The target is a helix-turn-helix domain-containing protein from Streptomyces.

Target sequence: MNVRADVVALIRDGLSDRAIARELGVSRRTAGTIRRAVGAPSTRAIYALTPDQMWDRYAQPTYTGGHMDWTGPTNHSGVPIVKSCHVTYSARGMAFRRRYGRDPVGYVRAACDRKGCVAEEHVADAPMRAELNAQYNAIFGGAR

Starting minibinder: SAEELKRKFKEYLLLQQTDPSRAKERAREIRSLYEELLKNGNSGEREIARKVKRALEAFYLANQ

This is the structural model for those sequences.
Amino acid sequence: MNVRADVVALIRDGLSDRAIARELGVSRRTAGTIRRAVGAPSTRAIYALTPDQMWDRYAQPTYTGGHMDWTGPTNHSGVPIVKSCHVTYSARGMAFRRRYGRDPVGYVRAACDRKGCVAEEHVADAPMRAELNAQYNAIFGGAR
Amino acid sequence: SAEELKRKFKEYLLLQQTDPSRAKERAREIRSLYEELLKNGNSGEREIARKVKRALEAFYLANQ
Repeated sequence: MNVRADVVALIRDGLSDRAIARELGVSRRTAGTIRRAVGAPSTRAIYALTPDQMWDRYAQPTYTGGHMDWTGPTNHSGVPIVKSCHVTYSARGMAFRRRYGRDPVGYVRAACDRKGCVAEEHVADAPMRAELNAQYNAIFGGAR
Repeated sequence: SAEELKRKFKEYLLLQQTDPSRAKERAREIRSLYEELLKNGNSGEREIARKVKRALEAFYLANQ
């Protein structure tokens, strides 16, 4: 059986039969037939990217300032998200957990000046933001 | 501007804790801004610049 090398390459990259059909213009049935012919396992197990792998794909560094832009999905309000296995994760919440190894308290927001930033070093949970605001206000908050 | 100085200083407070090498870069930018405001700013702008200068000097001494 002659199999299309481009289909086999995408199979080995972990794409589903549906994704292969979309990318190459083949039928899902043809992709499935080739998958069986090369002994590749079900794509449910192969291309189920972890939330962290999805985050890494979508968070793109800027040239300066240490910021990261989000190129992935957003919710209806424009908030960066990751959807995996029917669970929706906040991209900034994920950045926080990756940086600090703990659950955030309250919402996680960027504390930098770049709108939409998801950089691990620039996100802060509610207590962190409260402390930053207190430090700022102690310096600028009155005639003392 | 004094508003830009305040914004950069707020970022500096975060970076001190999260990314010290970038905090050093930001401190350099902040010094450039407050020196300009001390030289060319109105009295309100100079007061803001003096407050920022004192705060940065305190962080530097604390990190000696």

Every structure and binding outcome here comes from computational prediction, not from measurement.

We begin with D to S at position 19, in the binder's loop after helix 1, where the aspartate lies against target E121. The predicted binding call is essentially no change. S19 adds a hydrogen bond to E121, but binder K51 loses target I139, perhaps an even trade. The starting design remains the running best.

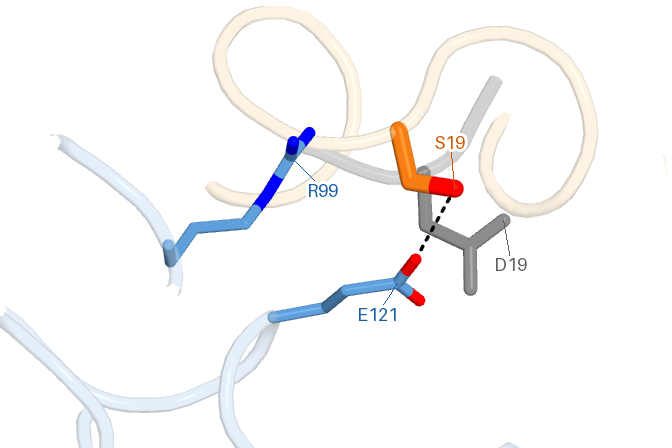
D to S at position 19 near target R99 and E121, with the old side chain gray, the new one orange and target residues blue. Here and below, any dashes link polar atoms that lie close in one sampled model; the text counts only contacts that most of the models share.

Two helix 1 swaps come together: K to F at position 6 and L to H at position 14. K6 rests on target Y136 and F140, and L14 on target A111, H122 and L132. The pair is predicted to impair binding. The binder cannot be placed reliably, and neither swap can be singled out.

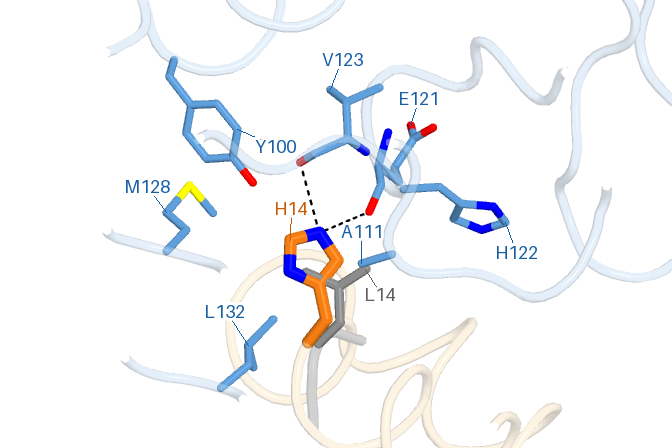
L to H at position 14, among target A111, H122, M128 and L132.

The same two contact residues change again, with K to T at position 6 and L to A at position 14. Predicted affinity declines from the running best. The binding geometry is uncertain, though shortening both side chains plausibly removes needed packing.

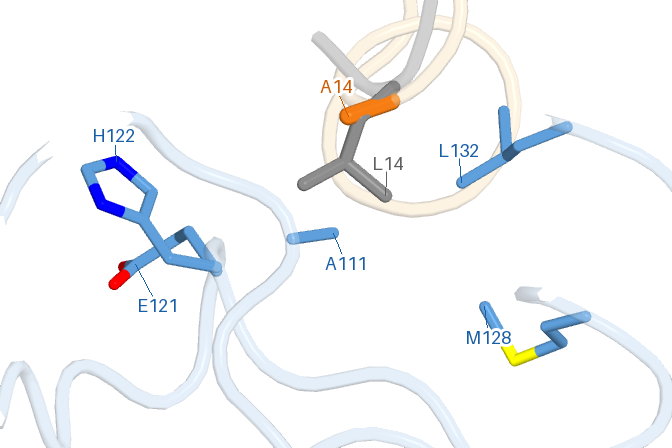
L to A at position 14, with target A111, H122 and L132.

K to R at position 10 alters a helix 1 lysine that hydrogen-bonds to target N133 and leans on Y136. The binder's modelled hold is about the same. Arginine keeps both contacts, so either long cation seems to serve, although binder K51 slips off target I139. The swap is not kept.

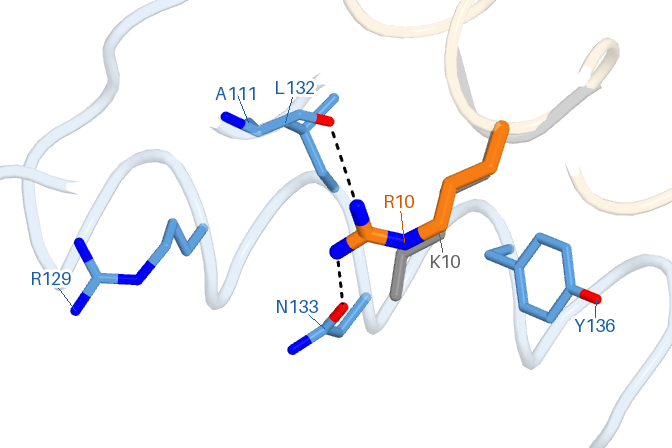
K to R at position 10, beside target N133 and Y136.

Q to L at position 17 comes with V to W at position 52. Q17, on helix 1, grazes target R99, L132 and Q135, while V52, on helix 3, meets target F140. Computed binding worsens. No dependable arrangement emerges; tryptophan may crowd F140, but either swap could be responsible.

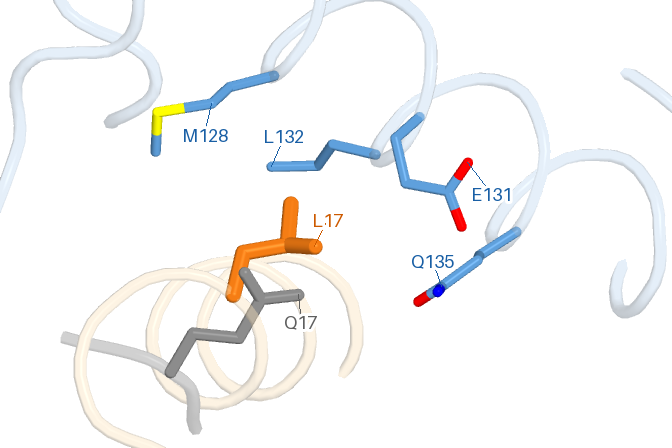
Q to L at position 17, near target M128, E131, L132 and Q135.

K to L at position 6 changes only the lysine lying on target Y136 and F140. The predicted call is a loss. The binder's placement is unreliable, but a branched leucine may be a poor substitute for a slender chain stretched along those rings.

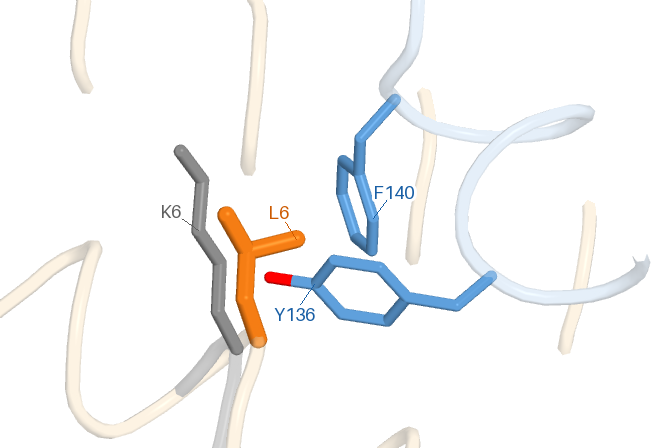
K to L at position 6, laid onto the earlier design's pose beside target Y136 and F140.

K to M at position 6 offers those same target rings an unbranched, neutral chain. This is expected to weaken binding, and again there is no trustworthy geometry. Since every variant lacking K6 fares worse, I suspect its charged tip matters as well as its shape.

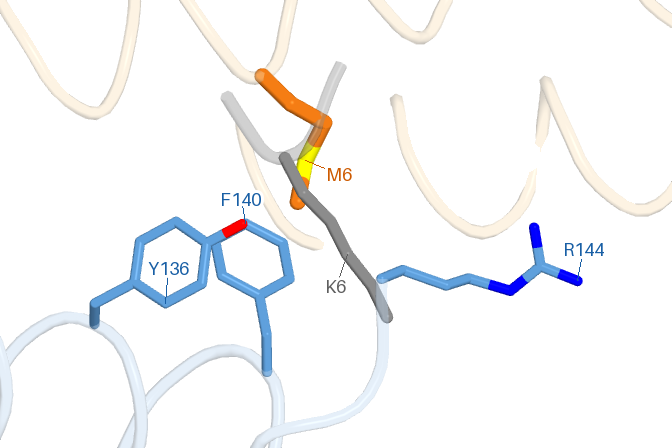
K to M at position 6, with target Y136, F140 and R144.

L to I at position 14 moves the branch point of the side chain nestled against target A111, H122 and L132. Predicted affinity falls below the running best. The contacts are too uncertain to read, but with size and hydrophobicity conserved, this patch probably prefers leucine's shape.

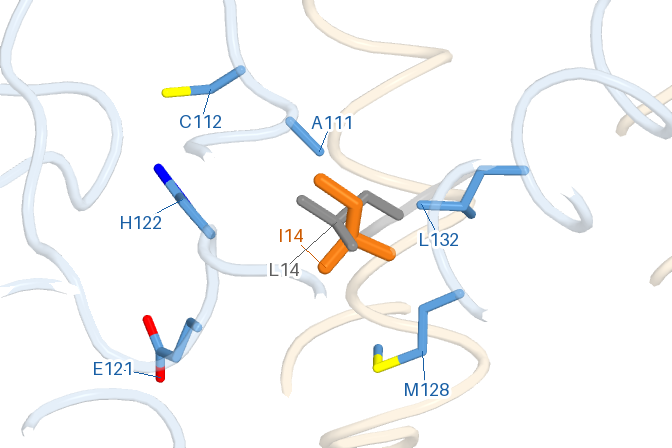
L to I at position 14, among target A111, C112, H122 and L132.

On helix 2, R to T at position 22 replaces an arginine that only brushes target G66. The modelled hold is stronger, and this variant becomes the running best. T22 sits against target G65, binder K8 gains a salt bridge to target D113, and binder L15 reaches target H122. A smaller residue may let the binder settle better against these target loops.

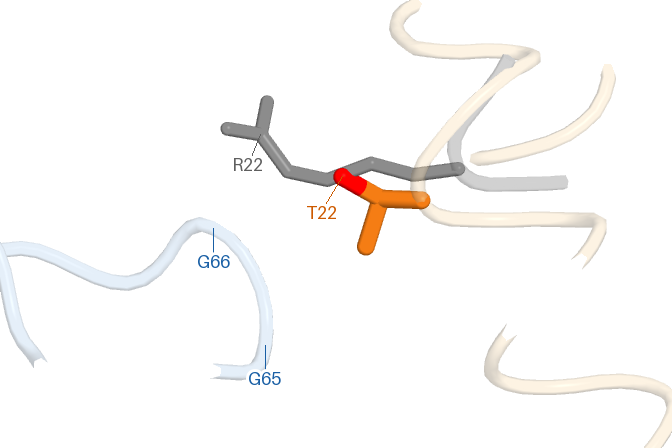
R to T at position 22, beside target G65 and G66.

With T22 carried forward, V to I at position 52 slightly enlarges a residue touching target F140. Binding worsens in the prediction. I52 still meets F140 and binder F9 gains target Y136, but binder K6 loses F140. The extra bulk may disturb how that ring is shared.

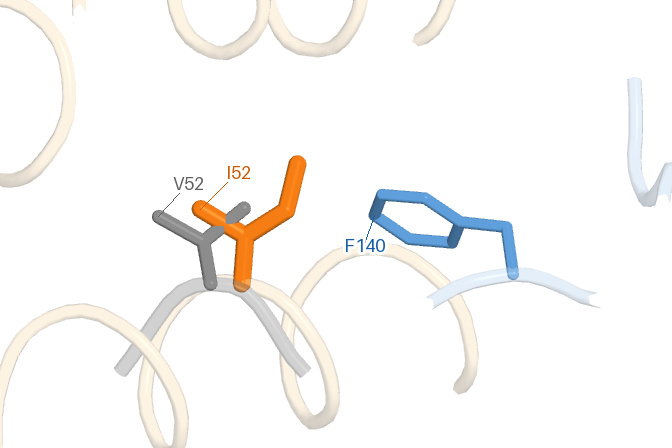
V to I at position 52, against target F140.

D to S at position 19 returns, with I to V at position 30. D19 lies against target E121, while I30, on helix 2, has no consistent target contact. The predicted call is a gain, and both swaps join the running best. S19 hydrogen-bonds to E121, and V30 stays off the interface. Binder R7 gains a salt bridge to target D113 and binder K10 reaches target L132, while binder L15 and T22 release target H122 and G65. Removing an acid beside E121 could help, but serine alone made little difference in the starting design, so the credit cannot be assigned.

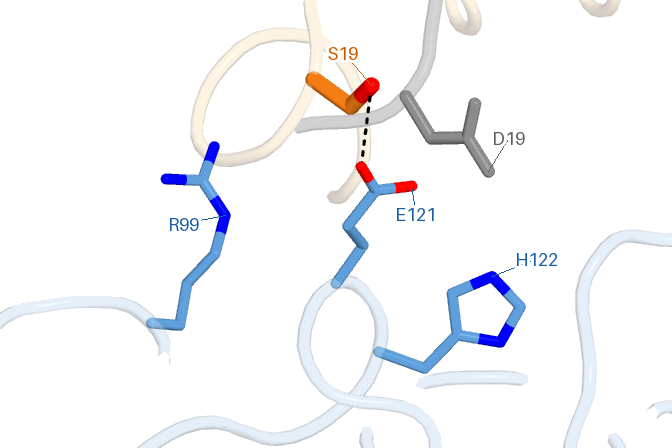
D to S at position 19, with target R99, E121 and H122.

T to R at position 22 restores arginine where the threonine now just skims target E121. This is predicted to impair binding. R22 forms a salt bridge with E121, so the contacts do not explain the loss, but both comparisons at this position favor threonine.

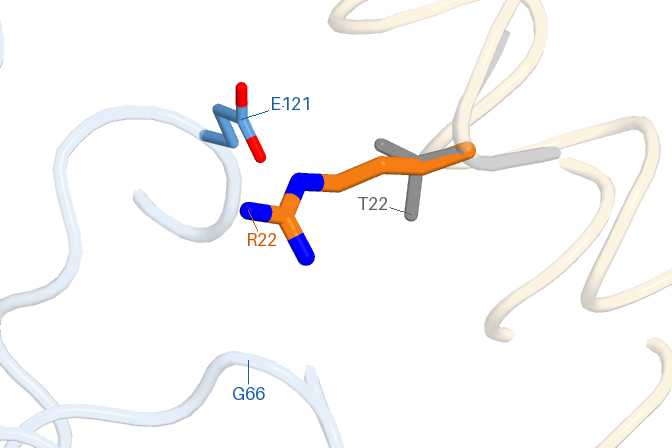
T to R at position 22, near target G66 and E121.

Q to K at position 17 replaces a glutamine now in glancing contact with target M128, E131, L132 and Q135. Computed affinity declines from the running best. K17 forms a salt bridge with E131, but binder R7 loses target D113 and binder L14 loses target C112. The new ion pair may pull helix 1 away from more useful contacts.

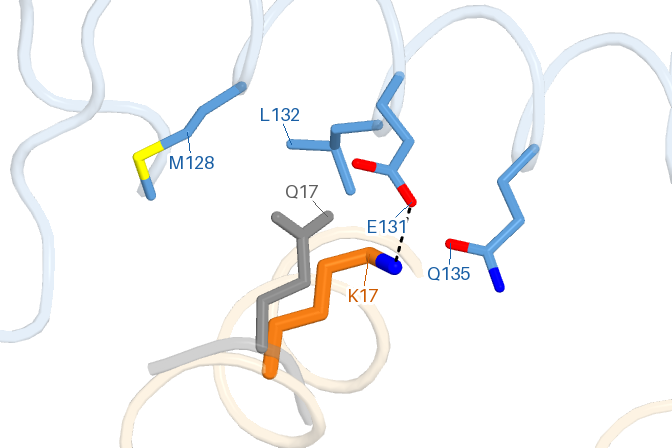
Q to K at position 17, facing target M128, E131, L132 and Q135.

E to D at position 11 is paired with R to H at position 26. E11, on helix 1, lies against target C112 and D113, hydrogen-bonding to the D113 backbone despite their like charges. R26, on helix 2, hydrogen-bonds to the backbone of target G65. The modelled hold is weaker. D11 keeps its contacts, while H26 has no lasting partner. Losing that bond may contribute, though its effect is not isolated.

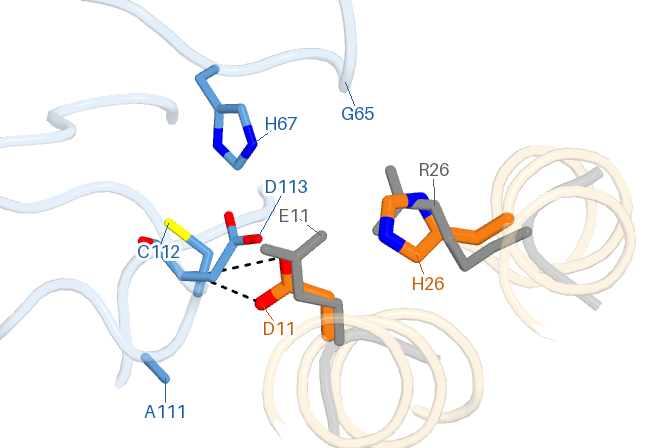
E to D at position 11 and R to H at position 26, with target G65, C112 and D113.

Taken alone, E to D at position 11 shortens the acid lying on target C112 and D113. Predicted binding worsens. D11 retains the backbone hydrogen bond and the nearby like charge but loses its packing, and binder R7 parts from D113. Glutamate's extra reach seems useful.

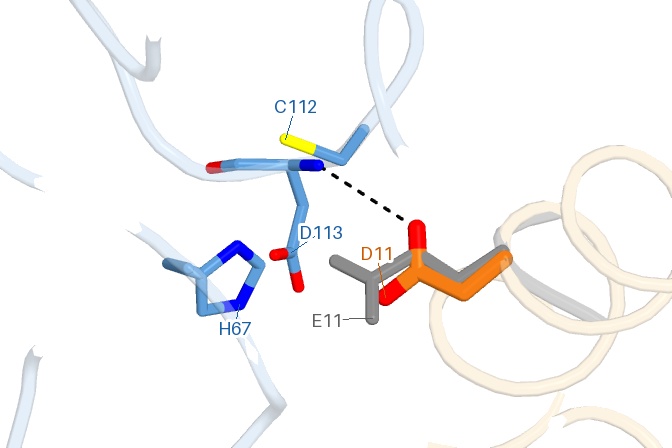
E to D at position 11, beside target H67, C112 and D113.

E to L at position 11 comes with Q to Y at position 17, changing both the residue bonded to target D113 and the one grazing the target helix around E131. The predicted call is a large loss. L11 moves to target H122, and Y17 hydrogen-bonds to E131 and touches target L132. Binder L13 loses target Q135, and binder R26 loses target G65. Leucine's side chain cannot hydrogen-bond to D113, and tyrosine may be too bulky; either could contribute.

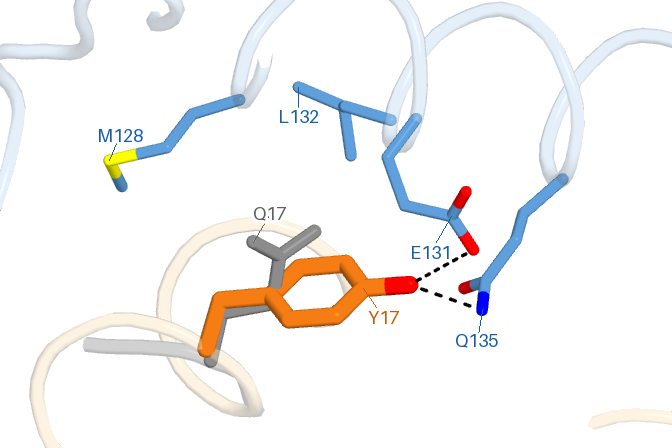
Q to Y at position 17, with target M128, E131, L132 and Q135.

Q to M at position 17 changes only that glutamine, loosely touching target M128, E131, L132 and Q135. The swap is predicted to improve binding and joins the running best. M17 lies against M128, E131 and L132, with no contacts lost elsewhere. A flexible, neutral chain probably fills this partly greasy patch without displacing its neighbors.

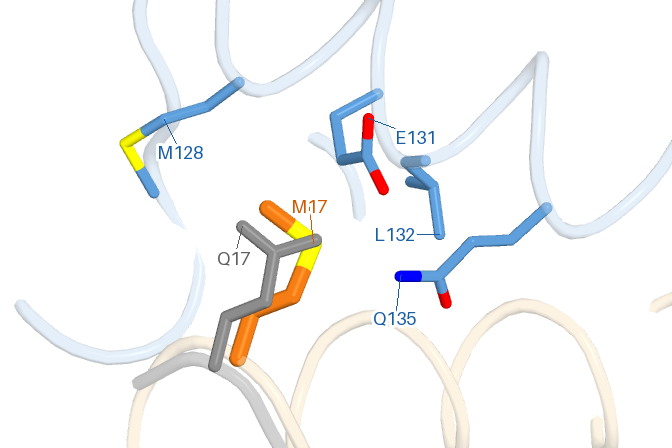
Q to M at position 17, facing target M128, E131, L132 and Q135.

The best design overall carries M17, S19, T22 and V30. Its interface is confidently modelled, and it is predicted to bind far better than the start.

Final sequence: SAEELKRKFKEYLLLQMTSPSTAKERAREVRSLYEELLKNGNSGEREIARKVKRALEAFYLANQ

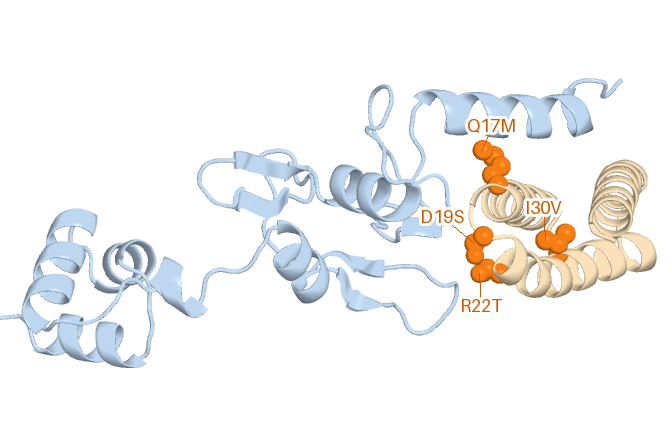
The whole final complex, with the target pale blue, the binder pale orange and side chains that differ from the start as orange spheres.

The predictions favor a binder whose helix 1 carries most of the interface. Binder K6, F9 and L13 cover the target helix around Y136, I139 and F140, backed by K51, V52 and A55 from binder helix 3. Position 6 does best as lysine, position 14 as leucine against target A111, H122 and L132, and position 17 as methionine beside target M128. Position 10 accepts lysine or arginine to bond with target N133.

On the polar side, the favored design surrounds target D113 with binder R7 and K8 for its charge and E11 for its backbone. Binder T18 and S19 offer small polar groups to target E121, binder R26 reaches the backbone of target G65, and position 22 prefers threonine to arginine. The predictions argue against hydrophobic replacements at binder position 6, isoleucine at 14 or 52, a shorter acid at 11 and lysine at 17. They also caution against valuing a new salt bridge for its own sake, since those made from positions 17 and 22 both accompany weaker predicted binding.